Substitutions in a minibinder designed against thioredoxin

The target is thioredoxin from Pseudomonadota.

Target sequence: MSEHNAVKTVSDASFESDVLQASQPVLLDFWAQWCAPCKQIAPILEELAQTYQGVQIAKINVEQHPATAARFGVRGIPTLILFKNGAVVEQIVGAPSKAKLEAFLEQHLSL

Starting binder sequence: SAEEEERDARVAEALAHLIYQAAFAGEPHFYEKLRRLLRRQARKLSPRRARRVLREILRDYRRLARENGIDTEEAERVFEEVIREV

Predicted starting complex, target first:
């Protein structure tokens, strides 16, 4: 699994460096193993990571790493939060379609 | 410290919401997954702090579940089982 062309795994310990201090925007997927809709969107996110070079797509397991979810008030999963320059830009709660995710990325990643 | 307890409470609330979402959705193997999650949280903490955090998760989960018509009886047994192990 390529580190650059794959969904990056983030932990509570790595969140600051991997997400807030990242040089490009980060779309962070809050997920858990027991969440069926989370697992449904996982392959879509893997595909988008290979398609969109202007964003790092990442995931954080909230069962193993609950502090980041608590910090950002995540109360339902999946939740996707877009970070740019260390700040929250927008979020999606729930499991969006591939088309919705594509539109979301194109809206927020324009140069 | 009071700051540590506040952070623990926020984590407990977040976990309670996620547990509630899984219960509401009818997640397969829910009680085994719940047991595993609670044991993982307990192992991260001292026994006294673990008991406090697990009870906070249970309190928040019980409120959410009961407000939304979800029976809590079996889930509560799992919580009590793990708390007793601590």

All structures here are computed rather than measured, and each reported effect comes from a score given to the modelled interface.

Step 1. With I19V and K44E together, predicted affinity increases. The starting binder has no reliable placement on the target, so there are no earlier contacts for comparison. In the variant, the binder's Val19, in helix 1, only grazes the target's Trp34, and Glu44, in helix 2, has no consistent partner. One substitution trims a hydrophobic side chain and the other reverses a charge, but these sparse contacts do not explain the gain or assign it to either. Both are kept, and the variant becomes the parent sequence, meaning the best design so far and the basis for further substitutions.

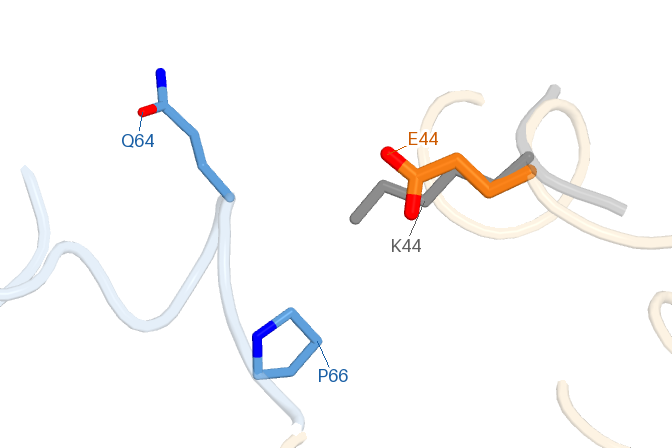
K44E near the target's Gln64 and Pro66, with the old side chain in gray, the new one in orange and target residues in blue. These views use one predicted model apiece and draw its polar contacts as dashes; only those that persist from model to model count as bonds in the text.

Step 2. L37S is predicted to diminish binding. The binder's Leu37, in helix 2, rests against the target's Glu63, and serine keeps that contact while adding a hydrogen bond. Elsewhere, the binder's Glu27 gains a hydrogen bond to the backbone of the target's Ala36, and the binder's Leu18 loses its contact with Glu63. The new bonds may be worth less than the nonpolar surface given up, since exposed polar groups can bond to water just as well. Leu37 stays.

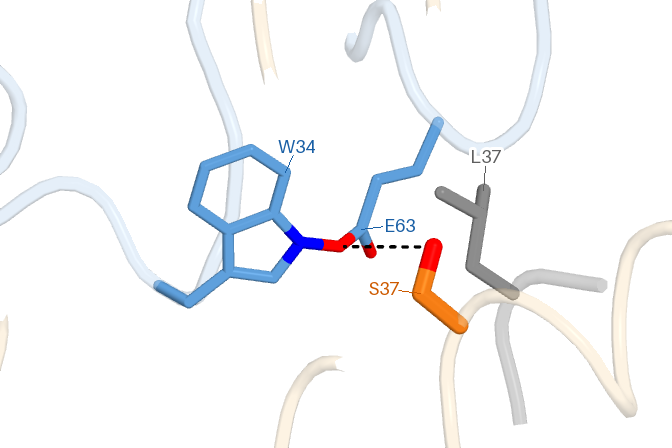
L37S beside the target's Trp34 and Glu63.

Step 3. A14F brings a large increase in predicted affinity. The binder's Ala14, in helix 1, reaches only the target's Ala70, whereas phenylalanine lies against Val62, Pro66, Ala69, Ala70 and Val74. These target residues form a nonpolar patch spanning a short helix and the loops on either side. The ring probably covers surface that a methyl group leaves open, which would more than offset the contact lost between the binder's Leu18 and the target's Glu63. Phe14 enters the parent sequence.

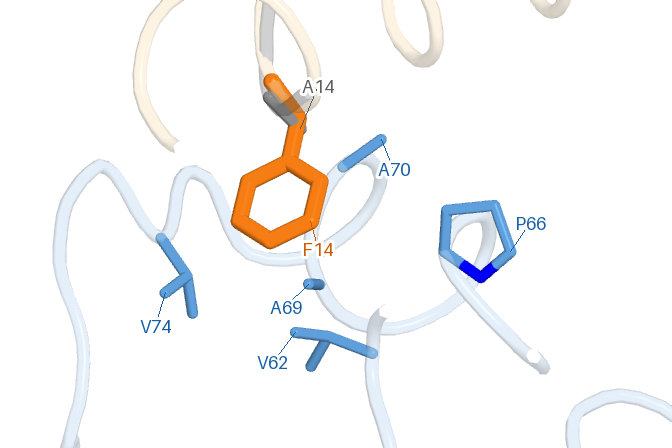
A14F with the target's Val62, Pro66, Ala69, Ala70 and Val74.

Step 4. A2P leaves predicted affinity essentially unchanged. Position 2 is at the very start of the binder's helix 1, and neither alanine nor proline makes lasting contact with the target. Proline disrupts the middle of a helix but is usually tolerated in the first turn, where its missing backbone NH is not needed, and that may be why it costs nothing here. The substitution is not adopted.

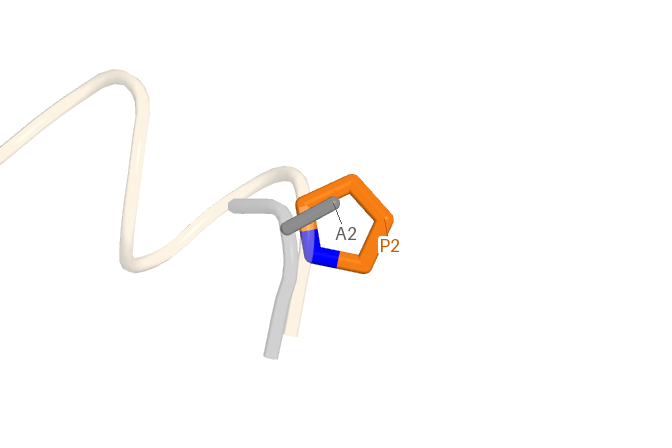
A2P, with no target residue close enough to be drawn.

Step 5. The pair L18M and A22K is far inferior by the score. In the parent sequence, Leu18 of helix 1 sits against the target's Trp34, Val62 and Ile77, and Ala22, one turn along, also meets Trp34. The variant can no longer be placed on the target with confidence. Methionine replaces a branched side chain with a more flexible one, and lysine puts a long, charged chain where a methyl group met the indole ring. Either could upset this hydrophobic cluster, and both are discarded.

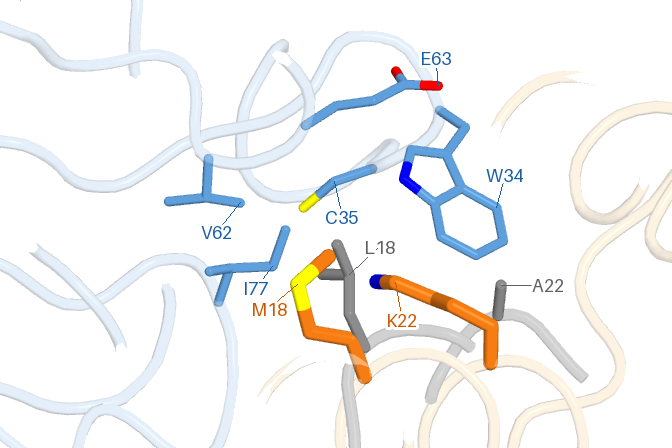
L18M and A22K with the target's Trp34, Cys35, Val62, Glu63 and Ile77.

Step 6. K33N combined with E44S is predicted to boost binding. Both positions are in the binder's helix 2. Asn33 lies against the target's Trp34, as Lys33 did. Glu44 brushes the target's Gln64 in the current parent sequence, while Ser44 has no regular contact. Each substitution replaces a charged side chain with a smaller neutral one, but neither adds a partner, so the contacts leave the gain unexplained and its source open. Both are carried forward.

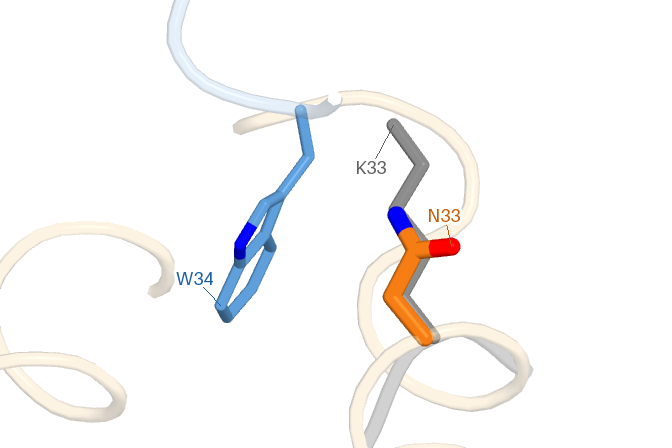
K33N next to the target's Trp34.

Step 7. When R10E and Q21N are made together in helix 1, predicted affinity decreases sharply. Position 10 only skims the target's Ala70, whether it holds arginine or glutamate. The binder's Gln21 lies against the target's Ile77 and hydrogen bonds to its backbone. Asn21, shorter by a methylene group, bonds to the backbone of the target's Arg75 instead and gives up both interactions with Ile77. The binder's Val11 also loses contact with Ala70. The shorter reach of the amide is a plausible cause, though the charge reversal at position 10 may contribute. Neither substitution is kept.

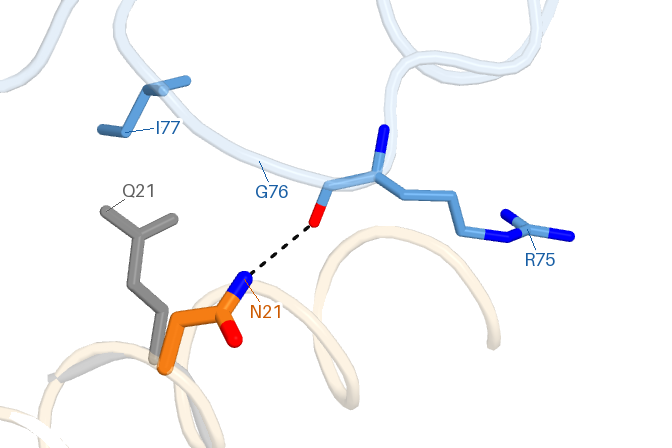
Q21N with the target's Arg75, Gly76 and Ile77.

Step 8. H17R scores about level with the parent sequence. The binder's His17, in helix 1, leans on the target's Arg75. Arginine preserves that contact but brings two positive charges close together. The salt bridge from the binder's Glu13 to Arg75 disappears, while a new one forms between the binder's Arg36 and the target's Glu63. These changes may roughly cancel, and His17 is retained.

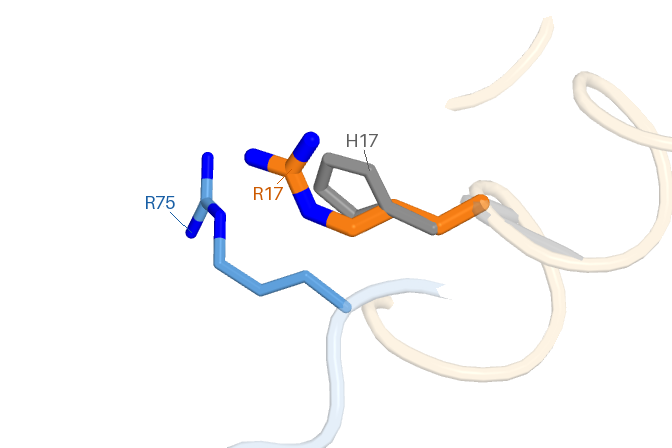
H17R alongside the target's Arg75.

Step 9. Predicted affinity decreases with L15V and E27D. The binder's Leu15, in helix 1, rests on the target's Pro66, and Glu27, in the loop after that helix, rests on the target's Trp34. Each replacement is one carbon shorter and makes only glancing contact with the same partner. The binder's Gln21 picks up a contact with Trp34, which apparently does not compensate. Lost reach at one or both positions is the likely reason, and the parent sequence is unchanged.

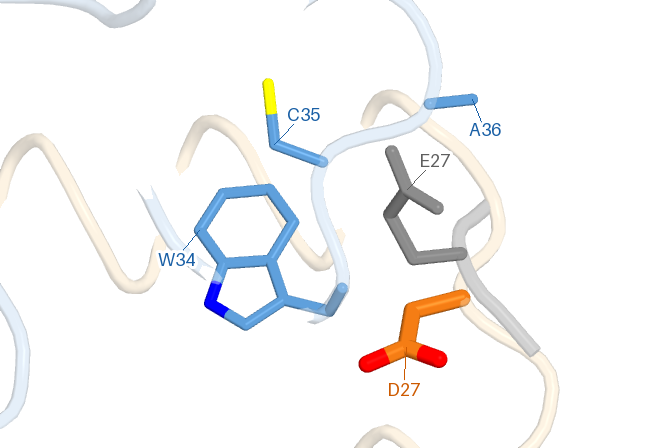
E27D near the target's Trp34, Cys35 and Ala36.

Step 10. F14L with E27Q is predicted to diminish binding greatly. The binder's Leu14 still meets the target's Pro66, Ala69 and Ala70, but falls short of Val62 and Val74. Gln27 only brushes the target's Trp34 and Ala36, where Glu27 sat firmly on Trp34. Neighbors in helix 1 also loosen, with Val11 losing the target's Ala67 and Ala70, and Leu15 losing Pro66. Given step 3, incomplete coverage of the nonpolar patch is a reasonable explanation, although the effect of E27Q cannot be separated out. Both are dropped.

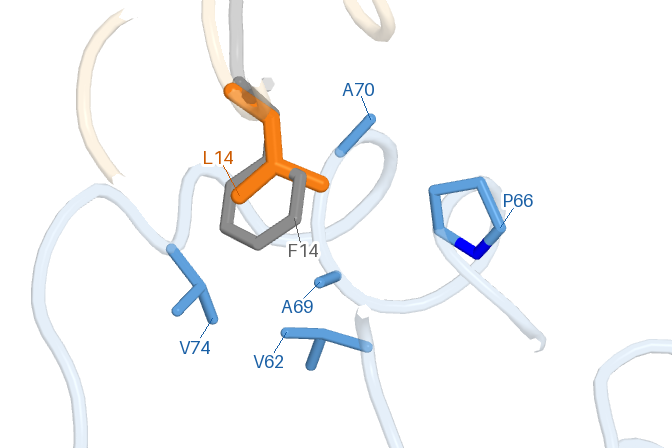
F14L with the target's Val62, Pro66, Ala69, Ala70 and Val74.

Step 11. L18Y and L37K together cause a steep fall in predicted affinity. No dependable binding arrangement emerges, so the contacts of the binder's Leu18 with the target's Trp34, Val62 and Ile77, and of Leu37 with the target's Glu63, have no counterparts to examine. Tyrosine may be too bulky or too polar for the space that Leu18 occupies. Lysine could in principle pair with Glu63, but there is no evidence that it does. Both leucines remain.

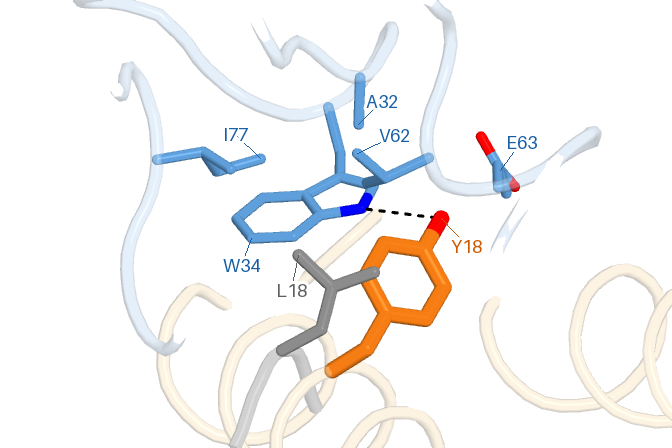
L18Y among the target's Ala32, Trp34, Val62, Glu63 and Ile77.

Step 12. By the score, the variant carrying L18K and Q21F is far inferior, and its position on the target is uncertain. Lysine would bring a charge among the target's Trp34, Val62 and Ile77, which is usually costly without a counter-charge. Phenylalanine has no group that can replace the hydrogen bond from the binder's Gln21 to the backbone of Ile77. Either change could account for the result, and neither is carried forward.

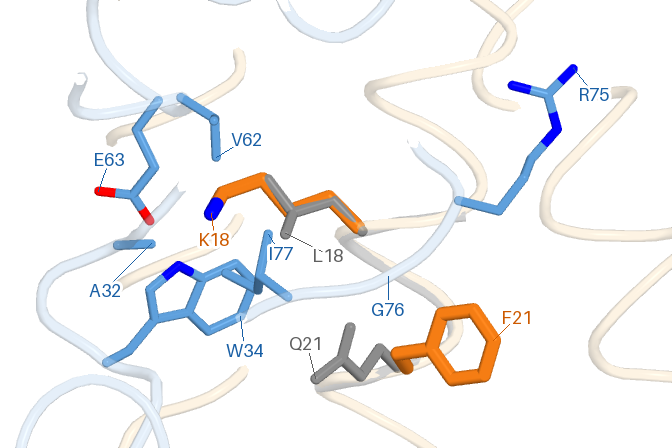
Q21F and L18K, laid onto the earlier design's pose, with the target's Trp34, Val62, Arg75, Gly76 and Ile77.

Step 13. Q21W plus A22F lowers predicted affinity by a wide margin. The binder's Phe22 reaches the target's Trp34, Cys35 and Ile77, where alanine met only Trp34. However, Trp21 makes no sustained contact, so the hydrogen bond to the Ile77 backbone is gone. The binder's Leu18 also comes away from the target's Trp34 and Val62, and Glu27 from Trp34. The two large rings may crowd out existing interactions, so that one residue gains partners while the interface as a whole suffers. The parent sequence keeps Gln21 and Ala22.

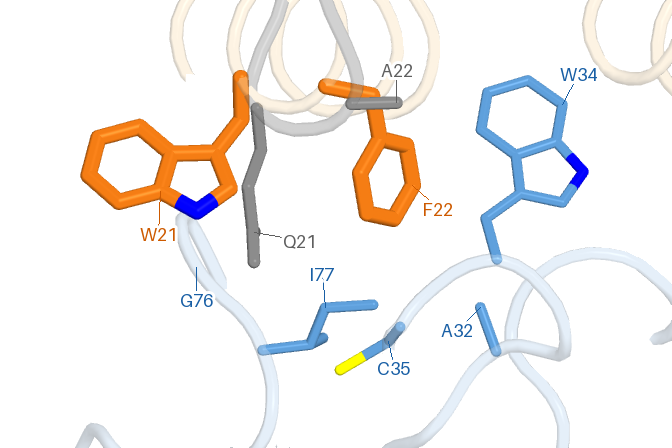
A22F and Q21W with the target's Trp34, Cys35, Gly76 and Ile77.

Step 14. Q21E on its own is predicted to diminish binding severely. The binder's Glu21 merely grazes the target's Arg75, Gly76 and Ile77, with no hydrogen bond to the backbone and no salt bridge to the arginine. The binder's Val11 loses the target's Ala70, and Glu27 loses Trp34. Glutamate is almost the same shape as glutamine, but it is charged and cannot donate a hydrogen bond. Along with the asparagine, phenylalanine and tryptophan variants, this suggests that the site needs a neutral amide at just glutamine's reach. Gln21 stays.

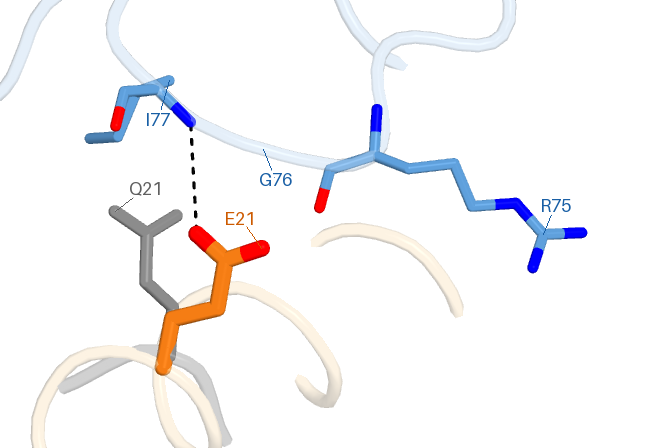
Q21E beside the target's Arg75, Gly76 and Ile77.

Step 15. A large decrease in predicted affinity follows E13Y and L37S. The binder's Glu13, in helix 1, forms a salt bridge with the target's Arg75, while tyrosine lies against the arginine without pairing charges. Ser37 now hardly reaches the target's Glu63 and lacks the hydrogen bond seen in step 2. L37S was already unfavorable alone in an earlier parent sequence, and the loss of the salt bridge may add to that cost. Neither substitution is adopted.

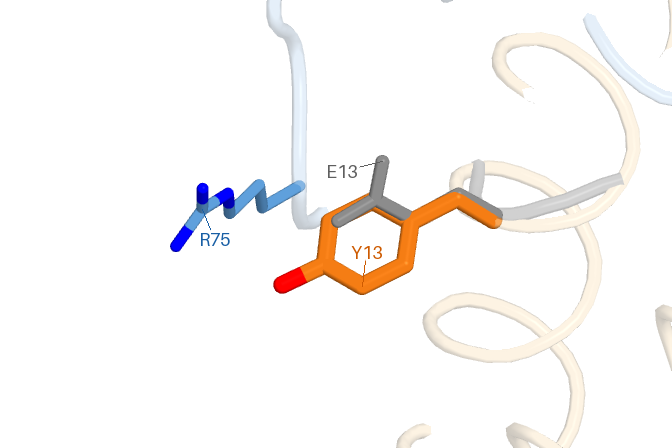
E13Y next to the target's Arg75.

Step 16. F14W is strongly predicted to diminish binding, with a large drop from the parent sequence. The binder's Phe14 spans the target's Val62, Pro66, Ala69, Ala70 and Val74, but with tryptophan the complex has no well-defined arrangement. The larger indole ring probably does not fit between helix 1 and this patch. Since alanine and leucine cover less of it, phenylalanine appears to be the closest match in size, and it is retained.

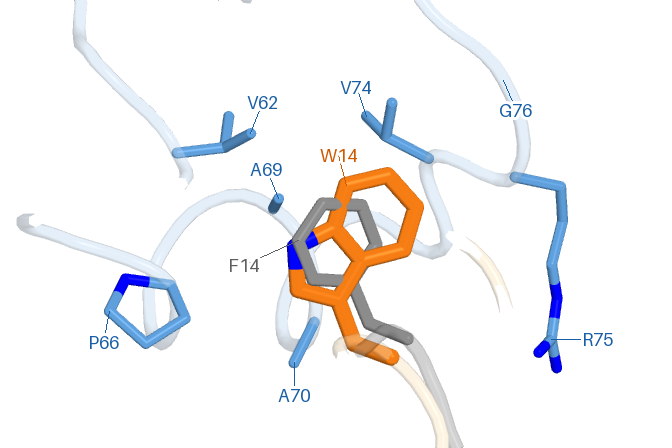
F14W with the target's Val62, Pro66, Ala69, Ala70, Val74, Arg75 and Gly76.

Step 17. L37F is inferior by the score. Phenylalanine at this helix 2 position lies against the target's Glu63 just as leucine does, so the contacts do not explain the difference. As serine is also unfavorable, the site may prefer a medium-sized aliphatic side chain to either a small polar one or a rigid ring. Leu37 is kept.

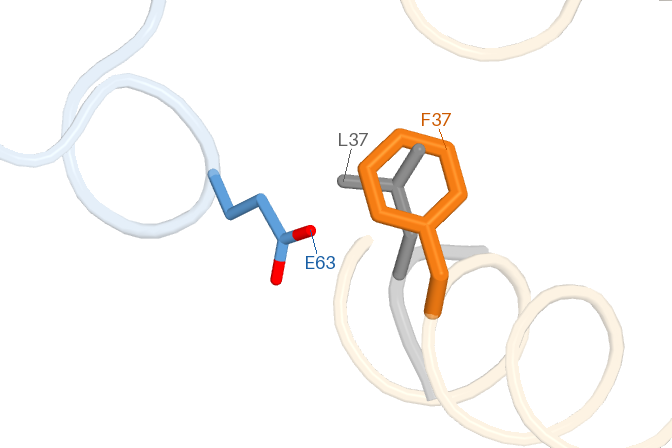
L37F against the target's Glu63.

The best design overall is the parent sequence established in step 6, which differs from the start by A14F, I19V, K33N and K44S. It has a confidently modelled interface, and its predicted affinity is far higher than that of the starting binder.

Final binder sequence: SAEEEERDARVAEFLAHLVYQAAFAGEPHFYENLRRLLRRQARSLSPRRARRVLREILRDYRRLARENGIDTEEAERVFEEVIREV

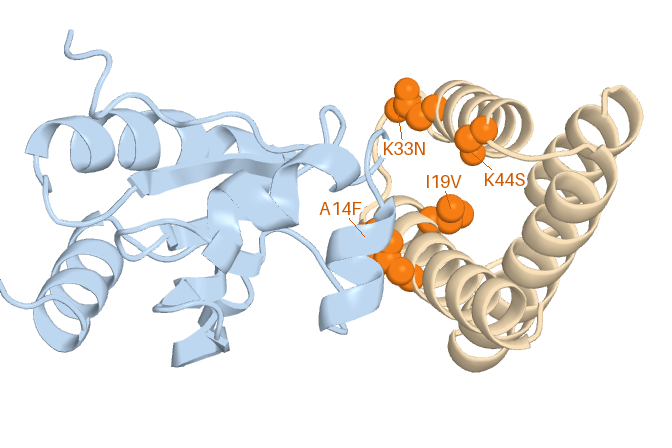
The whole final complex, with the target in pale blue, the binder in pale orange and the side chains that differ from the start as orange spheres.

For this target, the predictions favor a binder helix that lays closely fitted hydrophobic side chains across two adjoining patches. The target's Val62, Pro66, Ala69, Ala70 and Val74 take phenylalanine at binder position 14, supported by Val11 on Pro66, Ala67 and Ala70, and by Leu15 on Pro66. The target's Trp34, Val62 and Ile77 take leucine at position 18, although alternatives there were tested only alongside other substitutions. Trp34 is further surrounded by the binder's Ala22, Glu27, Phe30 and Asn33.

The clearest polar preference is glutamine at position 21, hydrogen bonded to the backbone of the target's Ile77. At the edges, the binder's Glu13 pairs with the target's Arg75, His17 lies against the same arginine, and Arg40 meets the target's Gln64. Leucine is favored at position 37, against the target's Glu63. Positions 2 and 44 make no lasting contact in the final design.

The predictions argue against a smaller or larger side chain at position 14, any tested replacement of Gln21, and serine or phenylalanine at position 37. With less certainty, because the substitutions came in pairs, they also disfavor charge or extra bulk at positions 18 and 22, and shorter side chains at positions 15 and 27.